# Stepwise changes to a nanobody against D-ribose pyranase

The target was D-ribose pyranase from Yersinia pseudotuberculosis serotype IB.

Target sequence: MKKGVLLNADISAVISRLGHTDQIVIGDAGLPIPATTTRIDLALTRGVPGFLQVVDVVTQEMQVENAYLAEEIVKNNPQLHEALLVLLTQLEQRQENQIALRYISHEAFKEQTKQSRAVIRSGECSPFANIILGSGVTF

Starting nanobody, numbered sequentially: EVQLLESGGGEVQPGGSLRLSCAASGFTIRDYMVSWYRQAPGKQREWVSTITRGGYTKYAESVKGRFTISRDNAKNTLYLQMSSLRAEDTAVYYCAKPKVGGPFVSISDNHYWGQGTLVTVKP

Predicted structure:
């Protein structure tokens, strides 16, 4: 079996093929997934797997330079938003880089999702628990 | 207007202790996550610790077990209790509050910052 924390074969394959500036999306259970992108559905039941758990595991294998959130997360899901900011701060320290974080409208978020290499669906049932991750390079 | 005023810095021997304070105005400290960062001479600003509105605390690996973040909601003040200080802890320490919304180019641009307080750990 794989030695790392990320065991999912479909996610591992997507990450292995990412070029600089390619994007992936990790979303809640309700995020619309465009027909133009690969759907990786992890949702087992309500809350499983949690959004933050998926982000944490994926970002152990993916170099991240950009992140996008829907503006609506701030008002409608403040506790998850704060935990996500802590997670991204820890990720920056681990990567020894800076992650550009942008807030965009939920409509712009859904439009940008069409350009992603994959959308990973979590079991998260809280609102606006979605992130677009832009791939960086280690060199 | 959001303002953050750090104090409590100074010189200390290795193994010593200091408590930093950050007086907040323009917002209620209880209702937001707040953080400590530091910047050593010639280095990038680095994250030290965060306390969330729900009271969860998180620490950078380099300070875990030695530093404690807390707040006093009645005084609208953030604290960093530092112990077992080492030479590598020498830096200007900043408190920070996240900004939300808008076009930012890095996580650090998403914060309001204080002016900082200098901590020097003598060799």
């Amino acid at each position: 079996m794989k030695k790392g924390v990320l065991l999912n074969a479909d996610i591992s394959a997507v990450i292995s093929r990412l070029g600089h500036t390619d994007q992936i999306v990790i979303g809640d259970a309700g995020l619309p997934i465009p027909a133009t992108t690969t759907r990786i559905d992890l949702a087992l039941t309500r809350g499983v797997p949690g959004f933050l758990q998926v982000v944490d595991v994926v970002t152990q294998e993916m170099q991240v330079e950009n992140a996008y959130l829907a503006e609506e997360i701030v008002k409608n899901n403040p506790q998850l938003h704060e935990a996500l900011l802590v997670l991204l701060t820890q990720l920056e320290q681990r990567q020894e880089n800076q992650i550009a974080l942008r807030y965009i409208s939920h409509e712009a978020f859904k439009e940008q999702t069409k350009q992603s290499r994959a959308v990973i669906r979590s079991g998260e049932c809280s609102p606006f628990a979605n992130i677009i991750l832009g791939s960086g390079v280690t060199f | 207007e959001v303002q953050l005023l750090e104090s409590g810095g100074g010189e200390v021997q290795p193994g010593g202790s200091l408590r930093l304070s950050c007086a907040a105005s323009g917002f209620t400290i209880r209702d937001y996550m707040v953080s400590w960062y530091r910047q050593a001479p010639g280095k990038q600003r680095e994250w030290v610790s965060t306390i969330t509105r729900g009271g969860y605390t998180k620490y950078a690996e380099s300070v875990k077990g030695r530093f404690t973040i807390s707040r006093d909601n009645a005084k609208n003040t953030l604290y960093l209790q530092m112990s077992s200080l080492r030479a590598e802890d020498t830096a200007v320490y900043y408190c920070a509050k996240p900004k939300v919304g808008g076009p930012f180019v890095s996580i650090s641009d998403n914060h309001y910052w204080g002016q900082g307080t200098l901590v020097t750990v003598k060799p």

All structures and effects on binding were inferred from computer predictions, and none was measured.

## Step 1: P98F/F104M/N110K

With P98F/F104M/N110K, the binder was predicted to grip the target far more tightly, and it became the current lead. All three changes lay in CDR3, the third binding loop. Where proline had made no steady contact, F98 rested against target L85 and Y103. F104 had only grazed the target, whereas the flexible M104 settled across its strand residues N66, Y68, A100 and R102. K110 firmed up a faint contact with target L101 and Y103.

Binder V105 also gained a backbone hydrogen bond to target L101. Closer packing along these strands probably helped, though no single change could be credited.

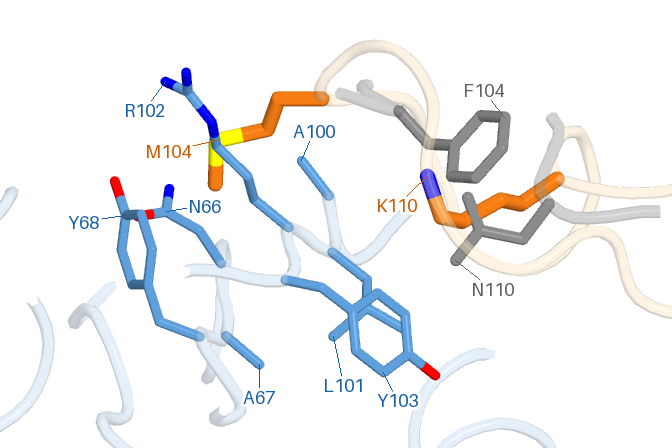
F104M and N110K near target N66, Y68 and A100 to Y103, with old side chains gray, new ones orange and target residues blue. Each close-up shows one of several predicted models, with close polar atoms joined by dashes; the text follows the consensus of the predictions, so the two can differ.

## Step 2: R53L/V100L/I107N

I'd call R53L/V100L/I107N a heavy loser for predicted binding. No reliable pose emerged, leaving only the old contacts as clues. In CDR2, leucine could not reproduce the salt bridge from R53 to target E82. In CDR3, V100 had touched target V74 and Y103, and polar asparagine probably suited target L88, I99 and L101 less well than I107 had.

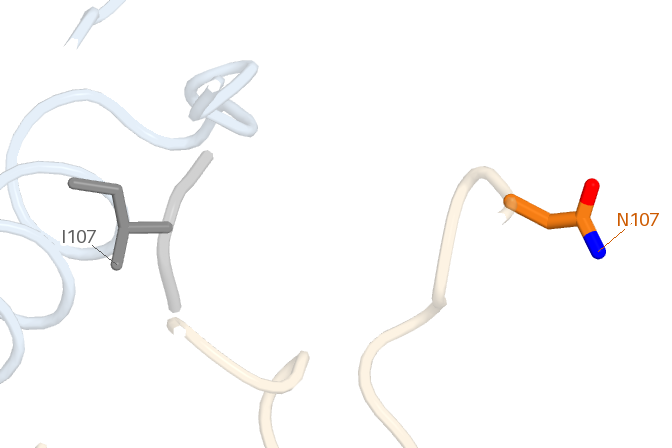
I107N, with the old binder laid onto the new pose and no target residue near enough to draw.

## Step 3: F98W/V105F/I107R/K110Y

On making F98W/V105F/I107R/K110Y, modelled binding went down sharply. The pose shifted, and R107 traded isoleucine's hydrophobic patch and backbone bond for a hydrogen bond to target T89 and a salt bridge to E92. F105 met target L101 and R102, but W98 made only glancing contacts and Y110 no steady ones. The new polar bonds apparently could not repay the lost packing.

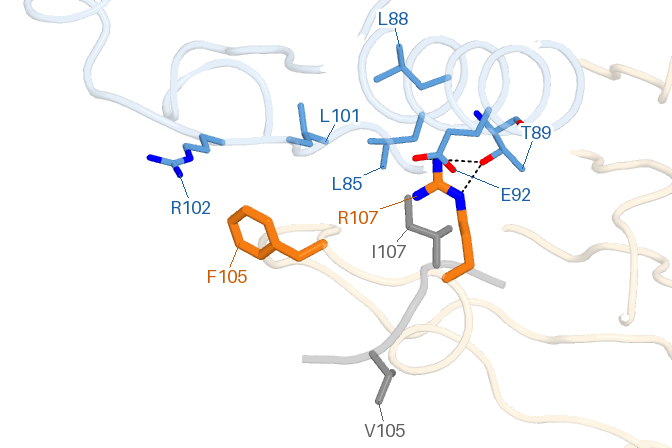
I107R and V105F near target L85, L88, T89, E92, L101 and R102, with the old binder laid onto the new pose.

## Step 4: M33L/K58V/K110N

In silico, the M33L/K58V/K110N variant's affinity declined relative to the current lead. L33, in CDR1, still lay against target E82 and L85 but lacked the hydrogen bond to E82. V58, in CDR2, kept lysine's contact with target V86. The shorter N110 let go of target L101 and Y103, a plausible source of the decline.

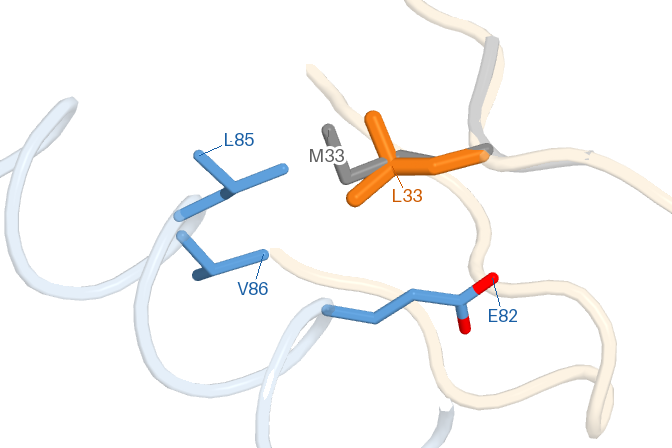
M33L beside target E82, L85 and V86.

## Step 5: Y32N/K58F

When evaluated, Y32N/K58F was predicted to bind about as strongly as the current lead, and was not kept. Binder Y32 had merely brushed target E82, so there was probably little to lose, and F58 covered target V86 as lysine had.

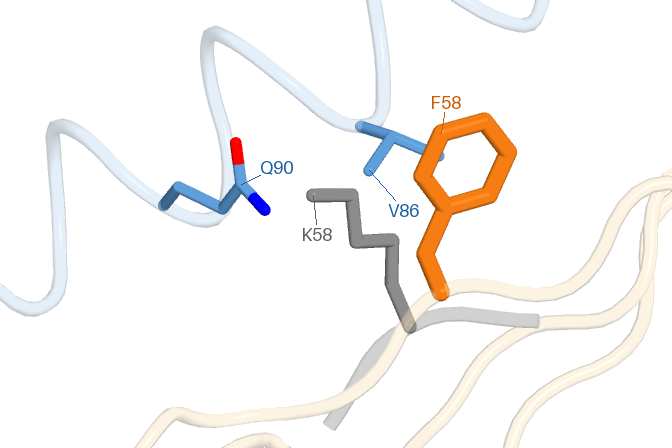
K58F beside target V86 and Q90.

## Step 6: M33R/R53Y/I107N

Predicted binding after M33R/R53Y/I107N deteriorated greatly, and the binder could not be placed with confidence. As in step 2, the changes removed both the positive charge facing target E82 and the isoleucine on the hydrophobic patch. Charged R33 may also have been a poor neighbour for target L85.

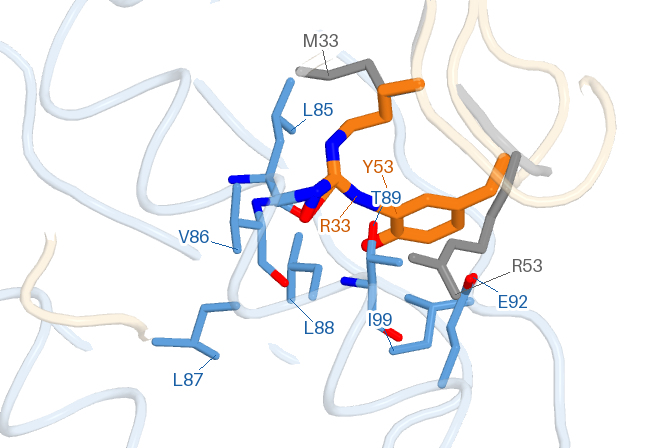
R53Y and M33R near target L85 to T89, E92 and I99, with the old binder laid onto the new pose.

## Step 7: M33I/K58L/V100M/V105M

With M33I/K58L/V100M/V105M, the binder was expected to hold the target far more loosely. The old residues had contacted target V74, E82, L85, V86, L101 and Y103. Without a trustworthy new pose, contacts could not explain why hydrophobic replacements fared so badly on this largely hydrophobic surface.

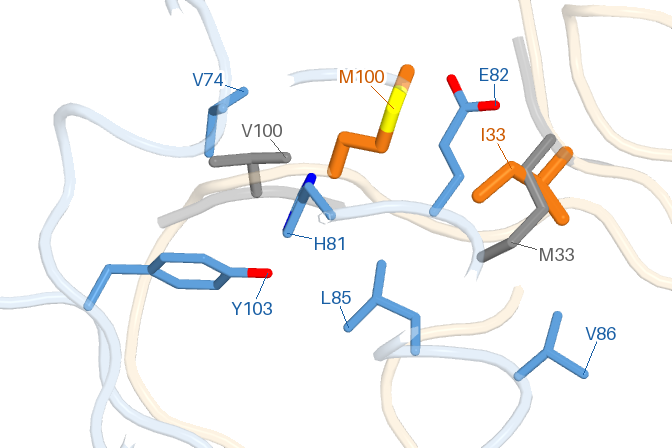
M33I and V100M near target V74, H81, E82, L85, V86 and Y103.

## Step 8: M33I/V105W/K110W

I'd call M33I/V105W/K110W a loser by a wide margin for computed binding. Binder V105 and K110 had both lain along target L101, where two tryptophans may have been too bulky. The pose was uncertain, however, and M33I, shared with step 7, was also a suspect.

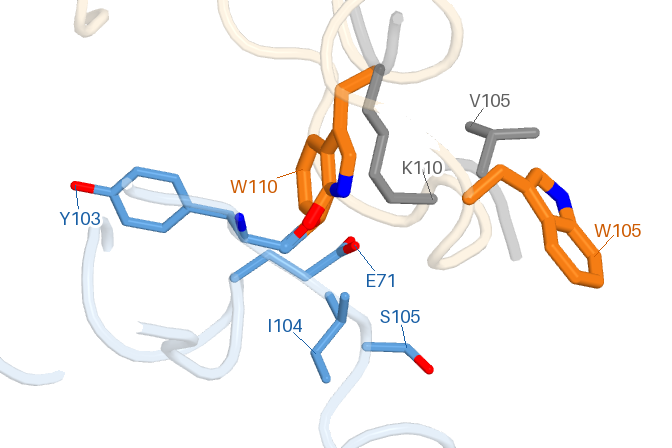
K110W and V105W near target E71, Y103, I104 and S105, with the old binder laid onto the new pose.

## Step 9: K58H/M104S

On making K58H/M104S, predicted binding went up, and both changes entered the current lead. H58 stayed on target V86, while the small S104 gave up most of methionine's packing. Binder I107 gained a backbone hydrogen bond to target E92, but binder V105 lost its bond to target L101. These contacts did not readily explain the gain.

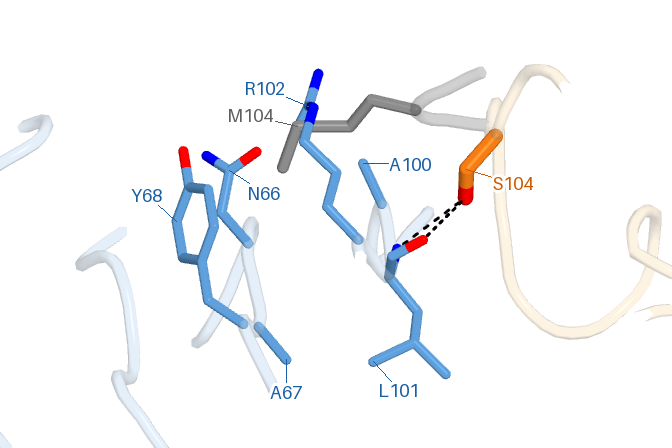
M104S near target N66 to Y68 and A100 to R102.

## Step 10: Y32N/M33L/K99R/S108R

In silico, the Y32N/M33L/K99R/S108R variant's affinity was on par with the current lead, which stayed. Binder N32 and R99 made no lasting contact, and R108 kept serine's backbone bond to target E92 while reaching target N97. L33 again sat against target E82 and L85, suggesting that M33L had not been the main problem in step 4.

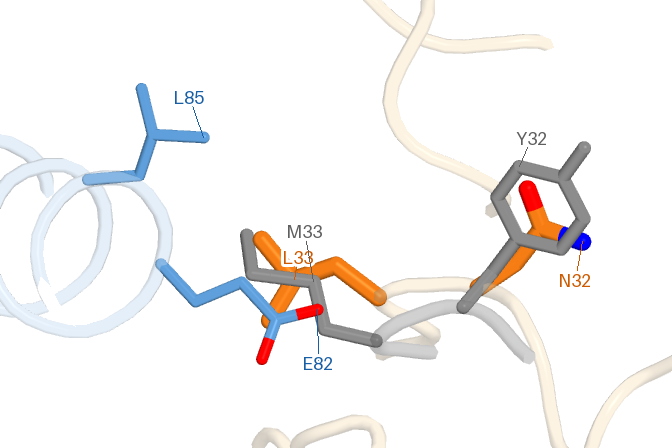
M33L and Y32N beside target E82 and L85.

## Step 11: R53K/K110F

When evaluated, R53K/K110F was predicted to bind far more weakly than the current lead. K53 kept the positive charge yet lost the salt bridge to target E82, and binder M33 lost its hydrogen bond there too. F110 touched target L101 as well as Y103. Arginine's reach and forked tip may therefore have mattered, although R53K was never tried alone.

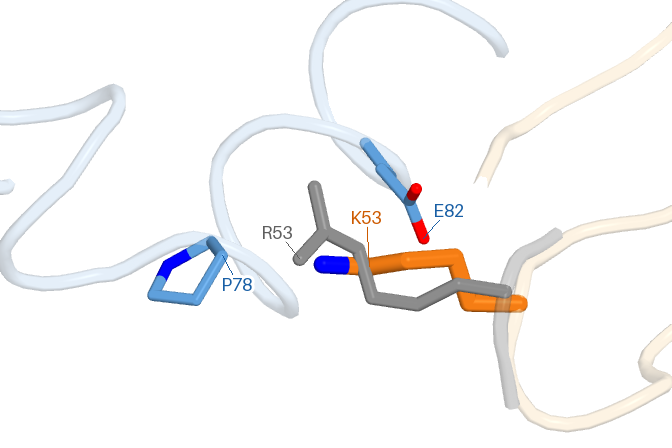
R53K beside target P78 and E82.

## Step 12: T50M/H58I/S104V/K110F

Modelled binding after T50M/H58I/S104V/K110F deteriorated severely, with no dependable pose to show why. Binder T50 and H58 had both faced target V86, so methionine and isoleucine might have crowded that helix. K110F, shared with step 11, could also have contributed.

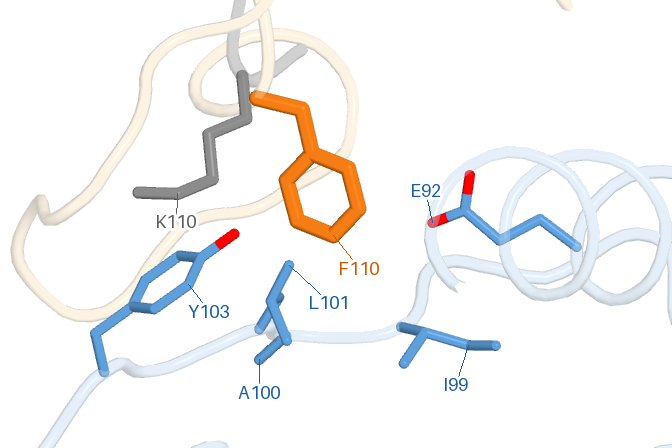
K110F near target E92, I99 to L101 and Y103.

## Step 13: H58V/F98W/S104M

With H58V/F98W/S104M, the binder's predicted hold was much looser. V58 still touched target V86, but W98 lost phenylalanine's contact with target L101, and M104 reached only that leucine. Binder M33 and R53 both lost backbone hydrogen bonds to target E82. Together with step 3, this suggested that tryptophan was too large at position 98.

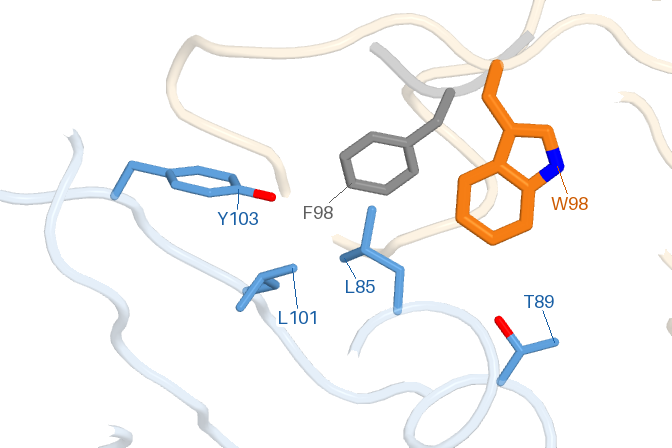
F98W near target L85, T89, L101 and Y103.

## Step 14: G54A/S104M/V105G/S106P

I'd call G54A/S104M/V105G/S106P a narrow winner for predicted binding, and it became the current lead. Unlike serine, M104 spread over target N66, Y68, A100, L101 and R102. G105 restored the backbone bond to target L101, P106 stayed against target Q98, and A54 just reached target Q79. Flexible glycine beside rigid proline may have helped the loop follow the target's strand.

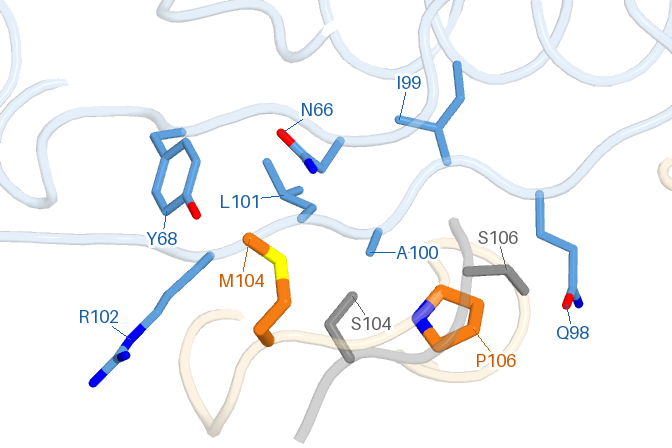
S104M and S106P near target N66, Y68 and Q98 to R102.

## Step 15: V100F/K110A

On making V100F/K110A, computed binding fell steeply. F100 remained on target V74 but exchanged Y103 for H81, and the short A110 lost lysine's contact with target L101. Binder F98 also left target Y103, so poorer coverage of that strand was a likely cause.

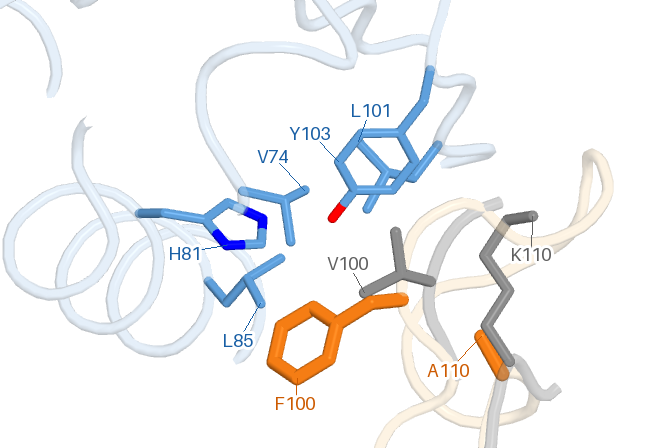
V100F and K110A near target V74, H81, L85, L101 and Y103.

## What the predictions favored

The best design came from step 14. It carried G54A/K58H/P98F/F104M/V105G/S106P/N110K and was predicted to bind far better than the start, with a confidently modelled interface.

Final sequence: EVQLLESGGGEVQPGGSLRLSCAASGFTIRDYMVSWYRQAPGKQREWVSTITRAGYTHYAESVKGRFTISRDNAKNTLYLQMSSLRAEDTAVYYCAKFKVGGPMGPISDKHYWGQGTLVTVKP

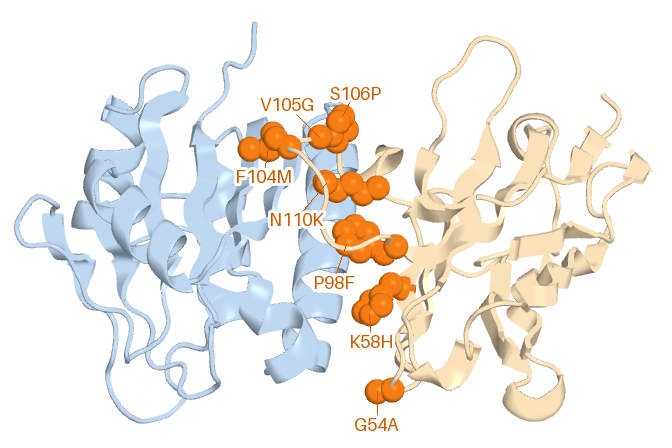
The final complex, with the target pale blue, the binder pale orange and side chains that differ from the start as orange spheres.

Along the target's helix, the predictions favored binder R53 paired with target E82, methionine or leucine at binder position 33, and binder F98 against target L85. Framework W47, never varied, covered target T89, Q90 and Q93. Histidine, lysine and phenylalanine at binder position 58 all suited target V86.

Along the target's strands, they favored a CDR3 bonded backbone to backbone with target I99 and L101. Its packing came from compact V100, hydrophobic I107 and long K110, while position 104 accepted methionine or serine.

Because changes always came in groups, the warnings remained inferences. The predictions favored keeping binder R53, V100, I107 and K110, and avoiding isoleucine or arginine at position 33, branched aliphatic residues at 58, tryptophan at 98 and large side chains at 105.